# Swapping side chains on a nanobody against RraB

The target was ribonuclease E inhibitor RraB.

Target sequence: MAGNADRYTRRVNNDLPNDADGDAIRRLINDGADLARPMRIDFHIAAPNERSAETIAQAATHLGYHARTYKDSDDAWTTQCSTRTLLTYQTVIAIQAELHALAEPHDGYIDGWGSFGNHQAD

Starting nanobody, numbered sequentially along the chain: EVQLVESGGGLVQPGGSLRLSCVGSGRTYSIAITGWYRQAPGQEPEFLARILANGSTNYADSVKGRFTISRDLAKSTVYLQMDYLKPEDTAVYYCNAFDLASLKYAWGQGTQVTVSS

Here is the predicted structure of the unmutated complex.
């Protein structure tokens, strides 16, 4: 029988915007995510080079994110910033805006987010 | 523009408690993320705690279990309850906020906390 967490997740699903962020949350719900419980969310920042990626990562760490850098395909650099929180549309919009503002002085930009969800933590 | 003012710092003995306040003024309805940080002389600033608009909190491992962030939206105030204080907690404590309307940070001027017998 569905509990309060299941009702909350269904209500959020019905109210999500029809955009890329809303679609990502719908996909997590369809994969069994419980939006009433926290999950790790990974945000990706595109950076023009290693120095910019590392500078952004240090700034994000100072704000409380777990940050790491890596070179993806064909020499593009990414700073990945992770946090554990309740997943809401407003939260991913707010964090993306914050990380973009952090990245912009270093020629970086926010380039999406994802999560593995929390369905296994039941 | 959002302005932030910290208060509640002071001198306290080891093992004691303090509650810091961060009072916002101006256009506070668009603050999405508020945090507490500290800086001791000669050190880089250290993240302590954050609270998001949805009420979710995150803590640095160094203070988890001793510090609690909370808020009173009606008063536009975010608090940091600090328990079991240690001499290592001596620092200037700052709050900041990220404002979605301006896409800028606001920082307070800081409040001194000194833990000493």
């Amino acid at each position: 029988m569905a509990g309060n967490a299941d009702r909350y997740t269904r209500r959020v699903n019905n109210d999500l915007p029809n955009d890329a962020d809303g679609d990502a949350i719908r996909r997590l719900i369809n994969d069994g995510a419980d939006l009433a419980r926290p999950m790790r969310i990974d945000f990706h920042i595109a950076a023009p080079n290693e120095r910019s990626a590392e500078t952004i990562a240090q700034a994000a760490t100072h704000l409380g994110y777990h940050a790491r850098t890596y070179k993806d395909s064909d020499d593009a650099w990414t700073t990945q910033c992770s946090t554990r929180t309740l997943l809401t549309y407003q939260t991913v919009i707010a964090i993306q805006a914050e990380l973009h503002a952090l990245a912009e002085p270093h020629d970086g930009y926010i380039d999406g987010w994802g999560s593995f969800g929390n369905h296994q933590a039941d | 523009e959002v302005q932030l003012v910290e208060s509640g710092g002071g001198l306290v003995q080891p093992g004691g408690s303090l509650r810091l306040s961060c009072v916002g003024s101006g256009r506070t309805y668009s603050i999405a993320i508020t945090g507490w940080y500290r800086q001791a002389p000669g050190q880089e600033p250290e993240f302590l705690a954050r609270i998001l608009a949805n009420g979710s909190t995150n803590y640095a491992d160094s203070v988890k279990g001793r510090f609690t962030i909370s808020r009173d939206l009606a008063k536009s105030t975010v608090y940091l309850q600090m328990d079991y204080l240690k001499p290592e907690d001596t620092a200037v404590y700052y709050c900041n906020a990220f404002d979605l309307a301006s896409l800028k940070y606001a920082w307070g001027q800081g409040t001194q906390v000194t833990v000493s017998s």

Every structure and binding effect here was computed, not measured.

## The CDR loops and the target's helices

Trial 1 combined the binder swaps Y29D and Y105I. Y29 had no steady target contact, while Y105 lay against target L63 and hydrogen-bonded to target E98. All told, the variant was predicted to bind more strongly, and it became the parent, the running best on which further swaps were made. D29 made no steady contact either, and I105 only grazed the target. Binder I33 gained contact with target I95, and binder R50 traded its salt bridge with target E98 for a hydrogen bond to T83. That repacking may have helped, but neither swap was tested alone.

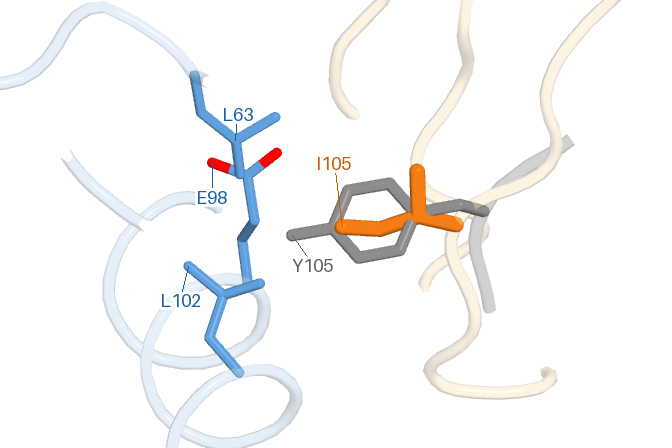
Y105I beside target L63, E98 and L102, with the old side chain gray, the new one orange and target residues blue. Only one of the repeated predictions is pictured each time, with dashes for its possible hydrogen bonds; the discussion ignores those that don't recur across predictions.

Trial 2 made N54D in CDR2, where the asparagine hydrogen-bonded to target T88 and T91. Relative to the parent, predicted binding improved, and the swap was kept. D54 held both bonds and also settled against target T88 and Q90. A carboxylate may accept hydrogen bonds from these threonines better than an amide does.

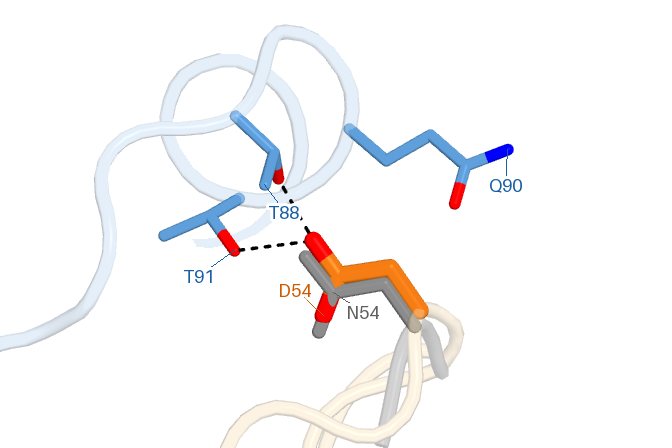
N54D beside target T88, Q90 and T91.

Trial 3 brought A32L, D54N and F98L. A32 grazed target A94, D54 held the two threonines, and F98 rested on target A97 and E98. The prediction: a far worse binder. No reliable pose emerged, leaving no contacts to explain why.

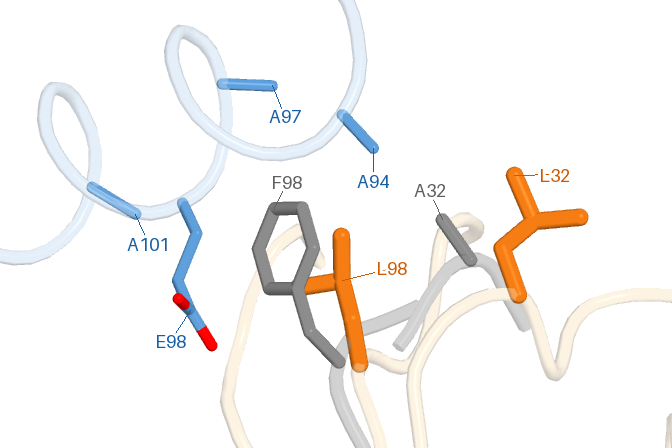
F98L and A32L laid onto the parent's pose, near target A94, A97, E98 and A101.

## CDR2's polar edge and the helix face around target A97

Trial 4 paired S56D with A101S. S56 lightly touched target T85, L86 and T91, and binder A101 had no steady contact. Overall, the variant was predicted to bind about as well, so the parent stayed. D56 hydrogen-bonded to target T85 and the L86 backbone, while S101 stayed free. Binder L52 lost contact with target T91, perhaps offsetting the new bonds.

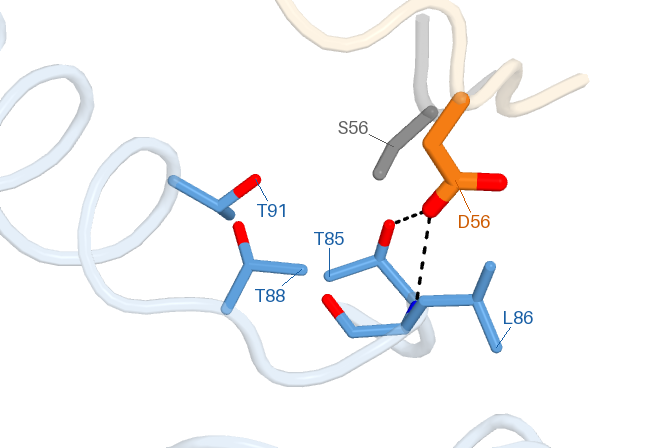
S56D beside target T85, L86, T88 and T91.

Trial 5 made I33L, S56L and F98I. I33 sat against target A94, I95 and E98, S56 skimmed target L86, and F98 covered target A97 and E98. Modelled binding was essentially unchanged, and the parent stayed. L33 kept only target A94, L56 leaned on target L86, and I98 kept the ring's partners. Two hydrogen bonds disappeared elsewhere, possibly balanced by new packing on target H62, I93 and A94.

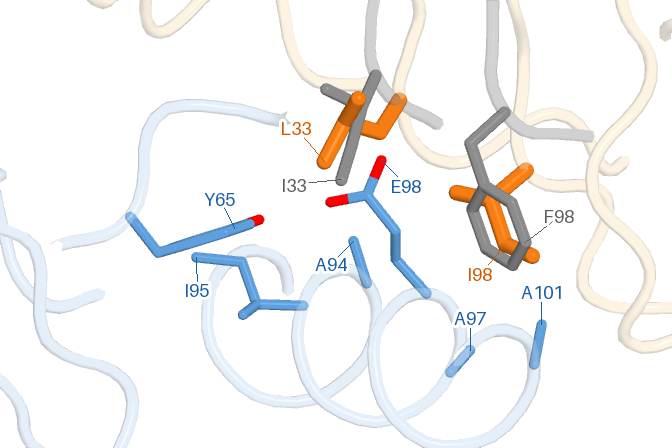
I33L and F98I near target A94, I95, A97 and E98.

Trial 6 tried L52Q, D54T and F98N. L52 lay on target T91 and I95, D54 bonded to target T88 and T91, and F98 met target A97 and E98. The computed result: a much weaker binder, with no dependable pose. Making two hydrophobic contact residues polar is a plausible cause, though D54T may have contributed.

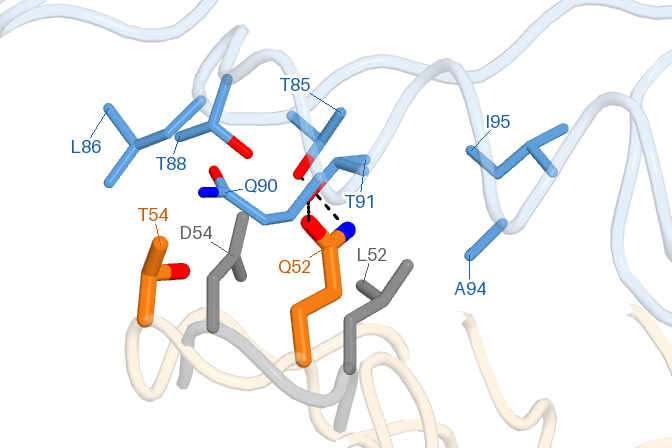
L52Q and D54T near target T85, T88, T91 and I95.

Trial 7 combined A53N, S56Y and F98Y. A53 and S56 brushed target Q90 and the T85 region respectively, while F98 sat on target A97 and E98. In sum, the variant was predicted to bind far more weakly. Y56 packed against target T85 and L86, and Y98 reached target A101 and hydrogen-bonded to the A97 backbone. These added contacts don't explain the loss.

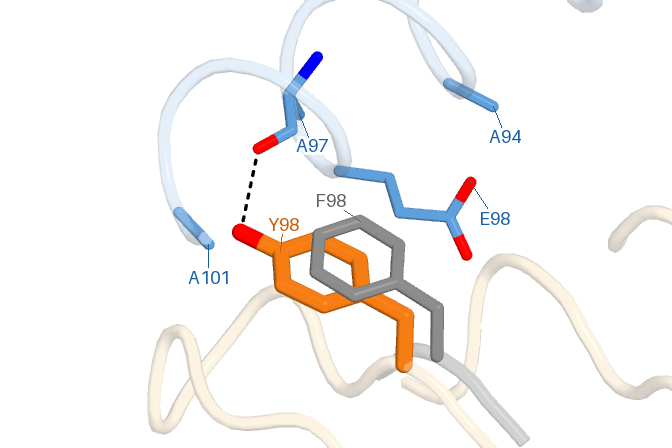
F98Y beside target A94, A97, E98 and A101.

Trial 8 made L103R, replacing a CDR3 leucine that skimmed target A97 and A101. Predicted binding held about level with the parent, and the swap was not kept. R103 only grazed target A101, suggesting a tolerant position at the rim.

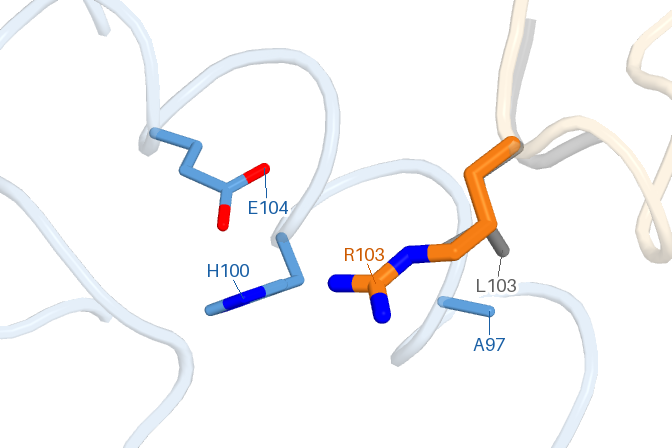
L103R near target A97, H100 and E104.

Trial 9 paired I33M with F98L, at positions that together covered target A94, I95, A97 and E98. The prediction: a worse binder. M33 lost target I95, although L98 added target A94. Binder Y37, D54 and N58 each lost a hydrogen bond, so reshaping these hydrophobic residues may have loosened the polar contacts around them.

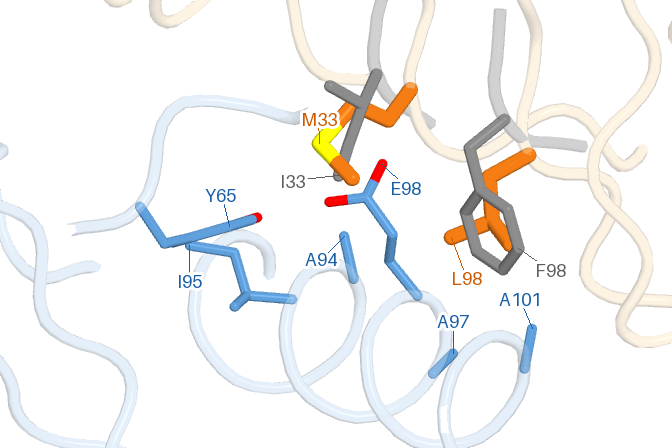
I33M and F98L near target A94, I95, A97 and E98.

Trial 10 made L52E and F98V, replacing the leucine on target T91 and I95 and the ring on target A97 and E98. Altogether, the variant was expected to bind much more weakly. It could not be placed with confidence. Burying a charge against a partly hydrophobic patch was probably costly, and the smaller valine may have added to that.

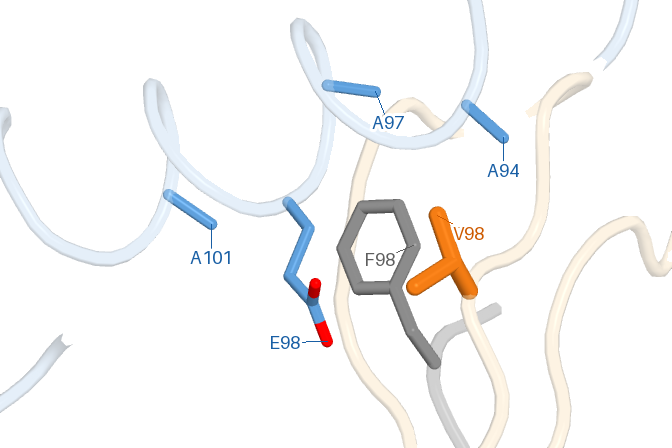
F98V beside target A94, A97, E98 and A101.

Trial 11 tried D54H and F98K. D54 had bonded to target T88 and T91, and F98 had covered target A97 and E98. Relative to the parent, predicted binding deteriorated sharply, and no credible pose remained. Histidine may fit the threonine site poorly, or lysine may be a poor substitute for a flat, nonpolar ring.

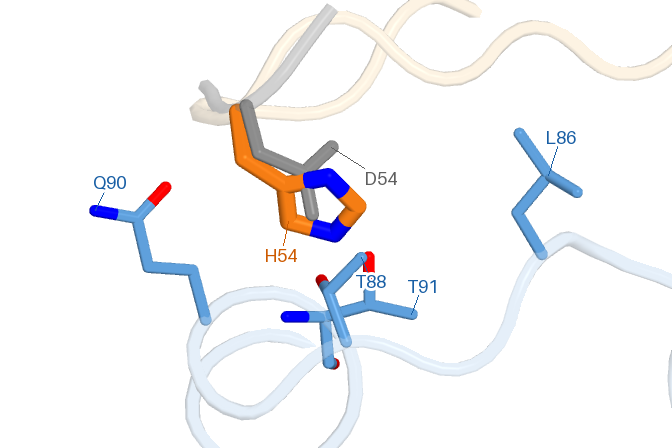
D54H laid onto the parent's pose, near target L86, T88, Q90 and T91.

## The target's strand around T85 and the patch near its E98

Trial 12 combined I33F and N58Y. I33 touched target A94, I95 and E98, while N58 hydrogen-bonded to target T85 and the R84 backbone. The modelled outcome: a far worse binder. F33 kept the same partners, but Y58 merely lay on target R84, and binder D54 lost its bond to target T91. Lost hydrogen bonds or added bulk could be responsible, even though binder R50 regained its salt bridge.

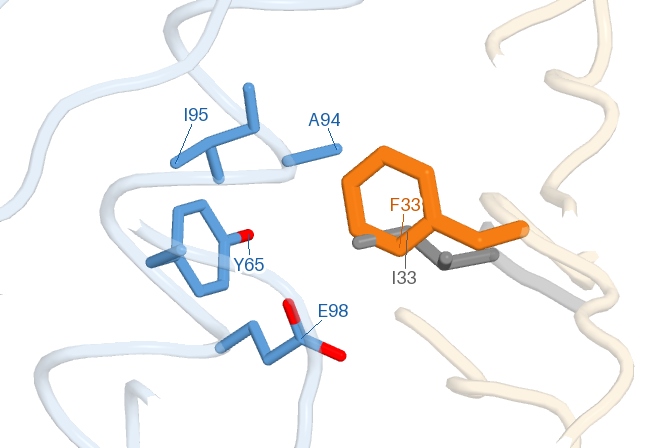
I33F beside target Y65, A94, I95 and E98.

Trial 13 made D54N, T57P and L103R. D54 held target T88 and T91, T57 grazed target T85, and L103 skimmed target A97 and A101. All told, the variant was predicted to bind more strongly, and all three swaps entered the parent.

N54 now hydrogen-bonded to target T85 and the L86 backbone, and through its own backbone to target T91. R103 rested on target A97, and binder R50 regained its hydrogen bond to target Y65 and salt bridge with E98. P57 had no steady contact but may have stiffened CDR2 in a shape that suits asparagine, which would reconcile this result with trial 2. No variant isolated the proline.

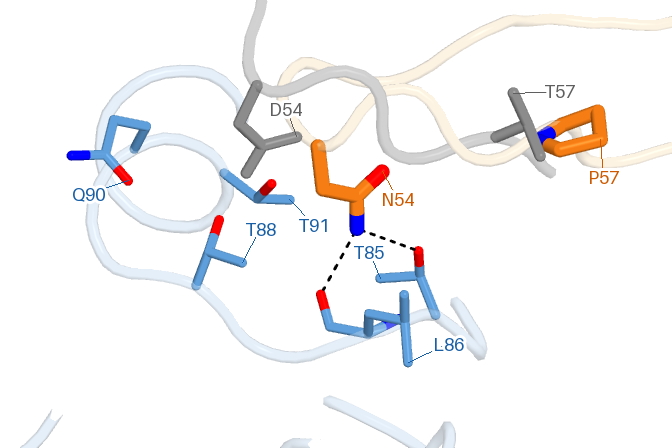
D54N and T57P near target T85, L86, T88 and T91.

Trial 14 brought I33R, S56M and R103Y. I33 lay on target A94, I95 and E98, S56 brushed target T85 and L86, and R103 met target A97. Against the new parent, computed binding fell steeply. R33 formed a salt bridge with target E98 and M56 reached target P38, but the pose shifted, breaking hydrogen bonds from binder Y37 and R50. The new charge pair apparently could not make up for the disturbed fit.

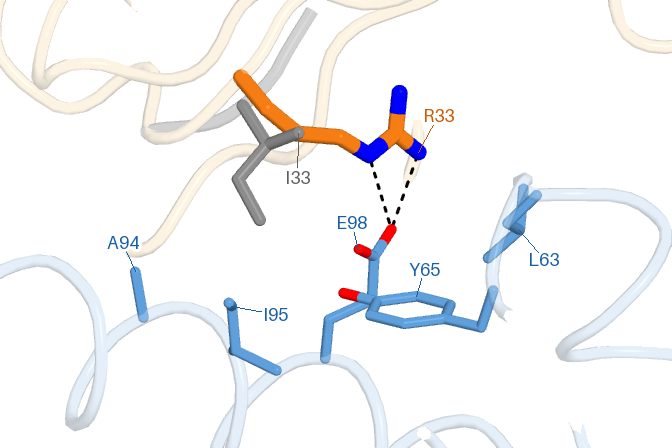
I33R near target L63, Y65, A94, I95 and E98.

## The hydrophobic contacts of CDR2 and CDR3

Trial 15 made L52P, replacing a leucine that now rested on target T85 and T91. The prediction: a far worse binder, with no trustworthy pose. Proline probably removed that packing and may have distorted the CDR2 backbone.

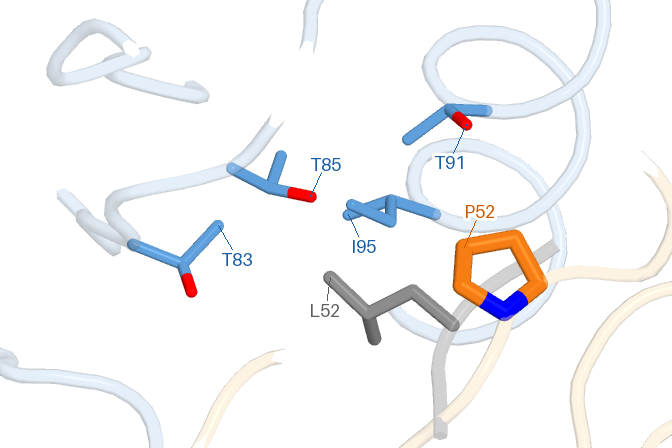
L52P near target T83, T85, T91 and I95.

Trial 16 paired S56D with F98Y, changing the serine near target T85 and L86 and the ring on target A97 and E98. Overall, the variant was expected to bind far more weakly, and its position was uncertain. S56D had been tolerated in trial 4, while both F98Y variants fared badly. That casts suspicion on the added hydroxyl without proving it responsible.

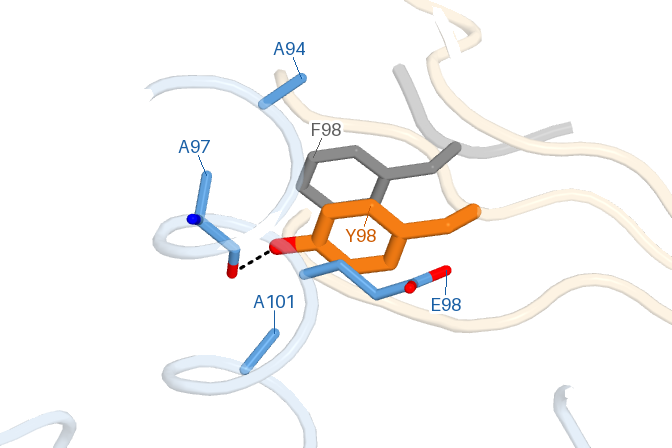
F98Y near target A94, A97, E98 and A101.

Trial 17 tested F98V alone, removing the ring from target A97 and E98. Relative to the parent, predicted binding deteriorated. V98 touched the same residues, but binder Y37 lost its bond to the target L63 backbone and binder R50 lost its salt bridge. The shorter side chain may have changed how the nanobody sat.

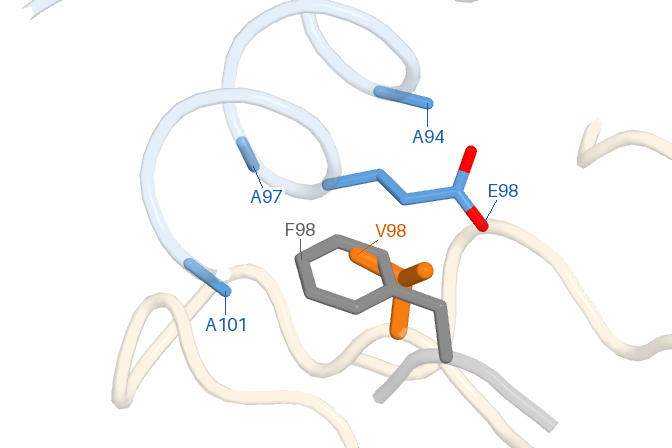
F98V near target A94, A97, E98 and A101.

## What RraB wants from a binder

The best design came from trial 13 and carried Y29D, T57P, L103R and Y105I, with position 54 back at asparagine. It had a confidently modelled interface and was predicted to bind far better than the start.

Final sequence: EVQLVESGGGLVQPGGSLRLSCVGSGRTDSIAITGWYRQAPGQEPEFLARILANGSPNYADSVKGRFTISRDLAKSTVYLQMDYLKPEDTAVYYCNAFDLASRKIAWGQGTQVTVSS

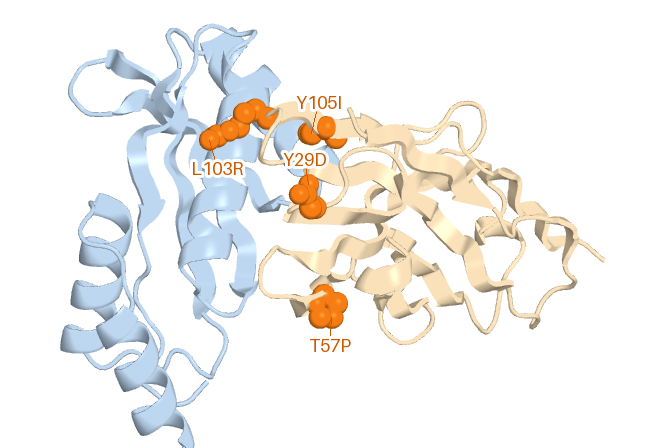
The final complex, with the target pale blue, the binder pale orange and side chains that differ from the start as orange spheres.

The predictions favor well-fitted hydrophobic side chains along the target helix from T91 to E98: isoleucine at binder position 33, leucine at 52 and phenylalanine at 98. Nearby, the binder's framework aromatics Y37, F47 and W107 cover target L63, and binder R50 links target L63, Y65 and E98. Along the target's R84 to T91 stretch, the predictions favor compact hydrogen-bonding residues: asparagine at binder 58, and asparagine or aspartate at 54, apparently depending on its neighbors. Binder positions 56 and 103 seem more tolerant.

The predictions argue most directly against proline at 52 and valine at 98. Combined swaps also cast doubt on polar or charged residues at those two positions, and on bulky ones at 33 and 58. Extra contacts alone did not ensure better predicted binding, particularly when existing hydrogen bonds were lost.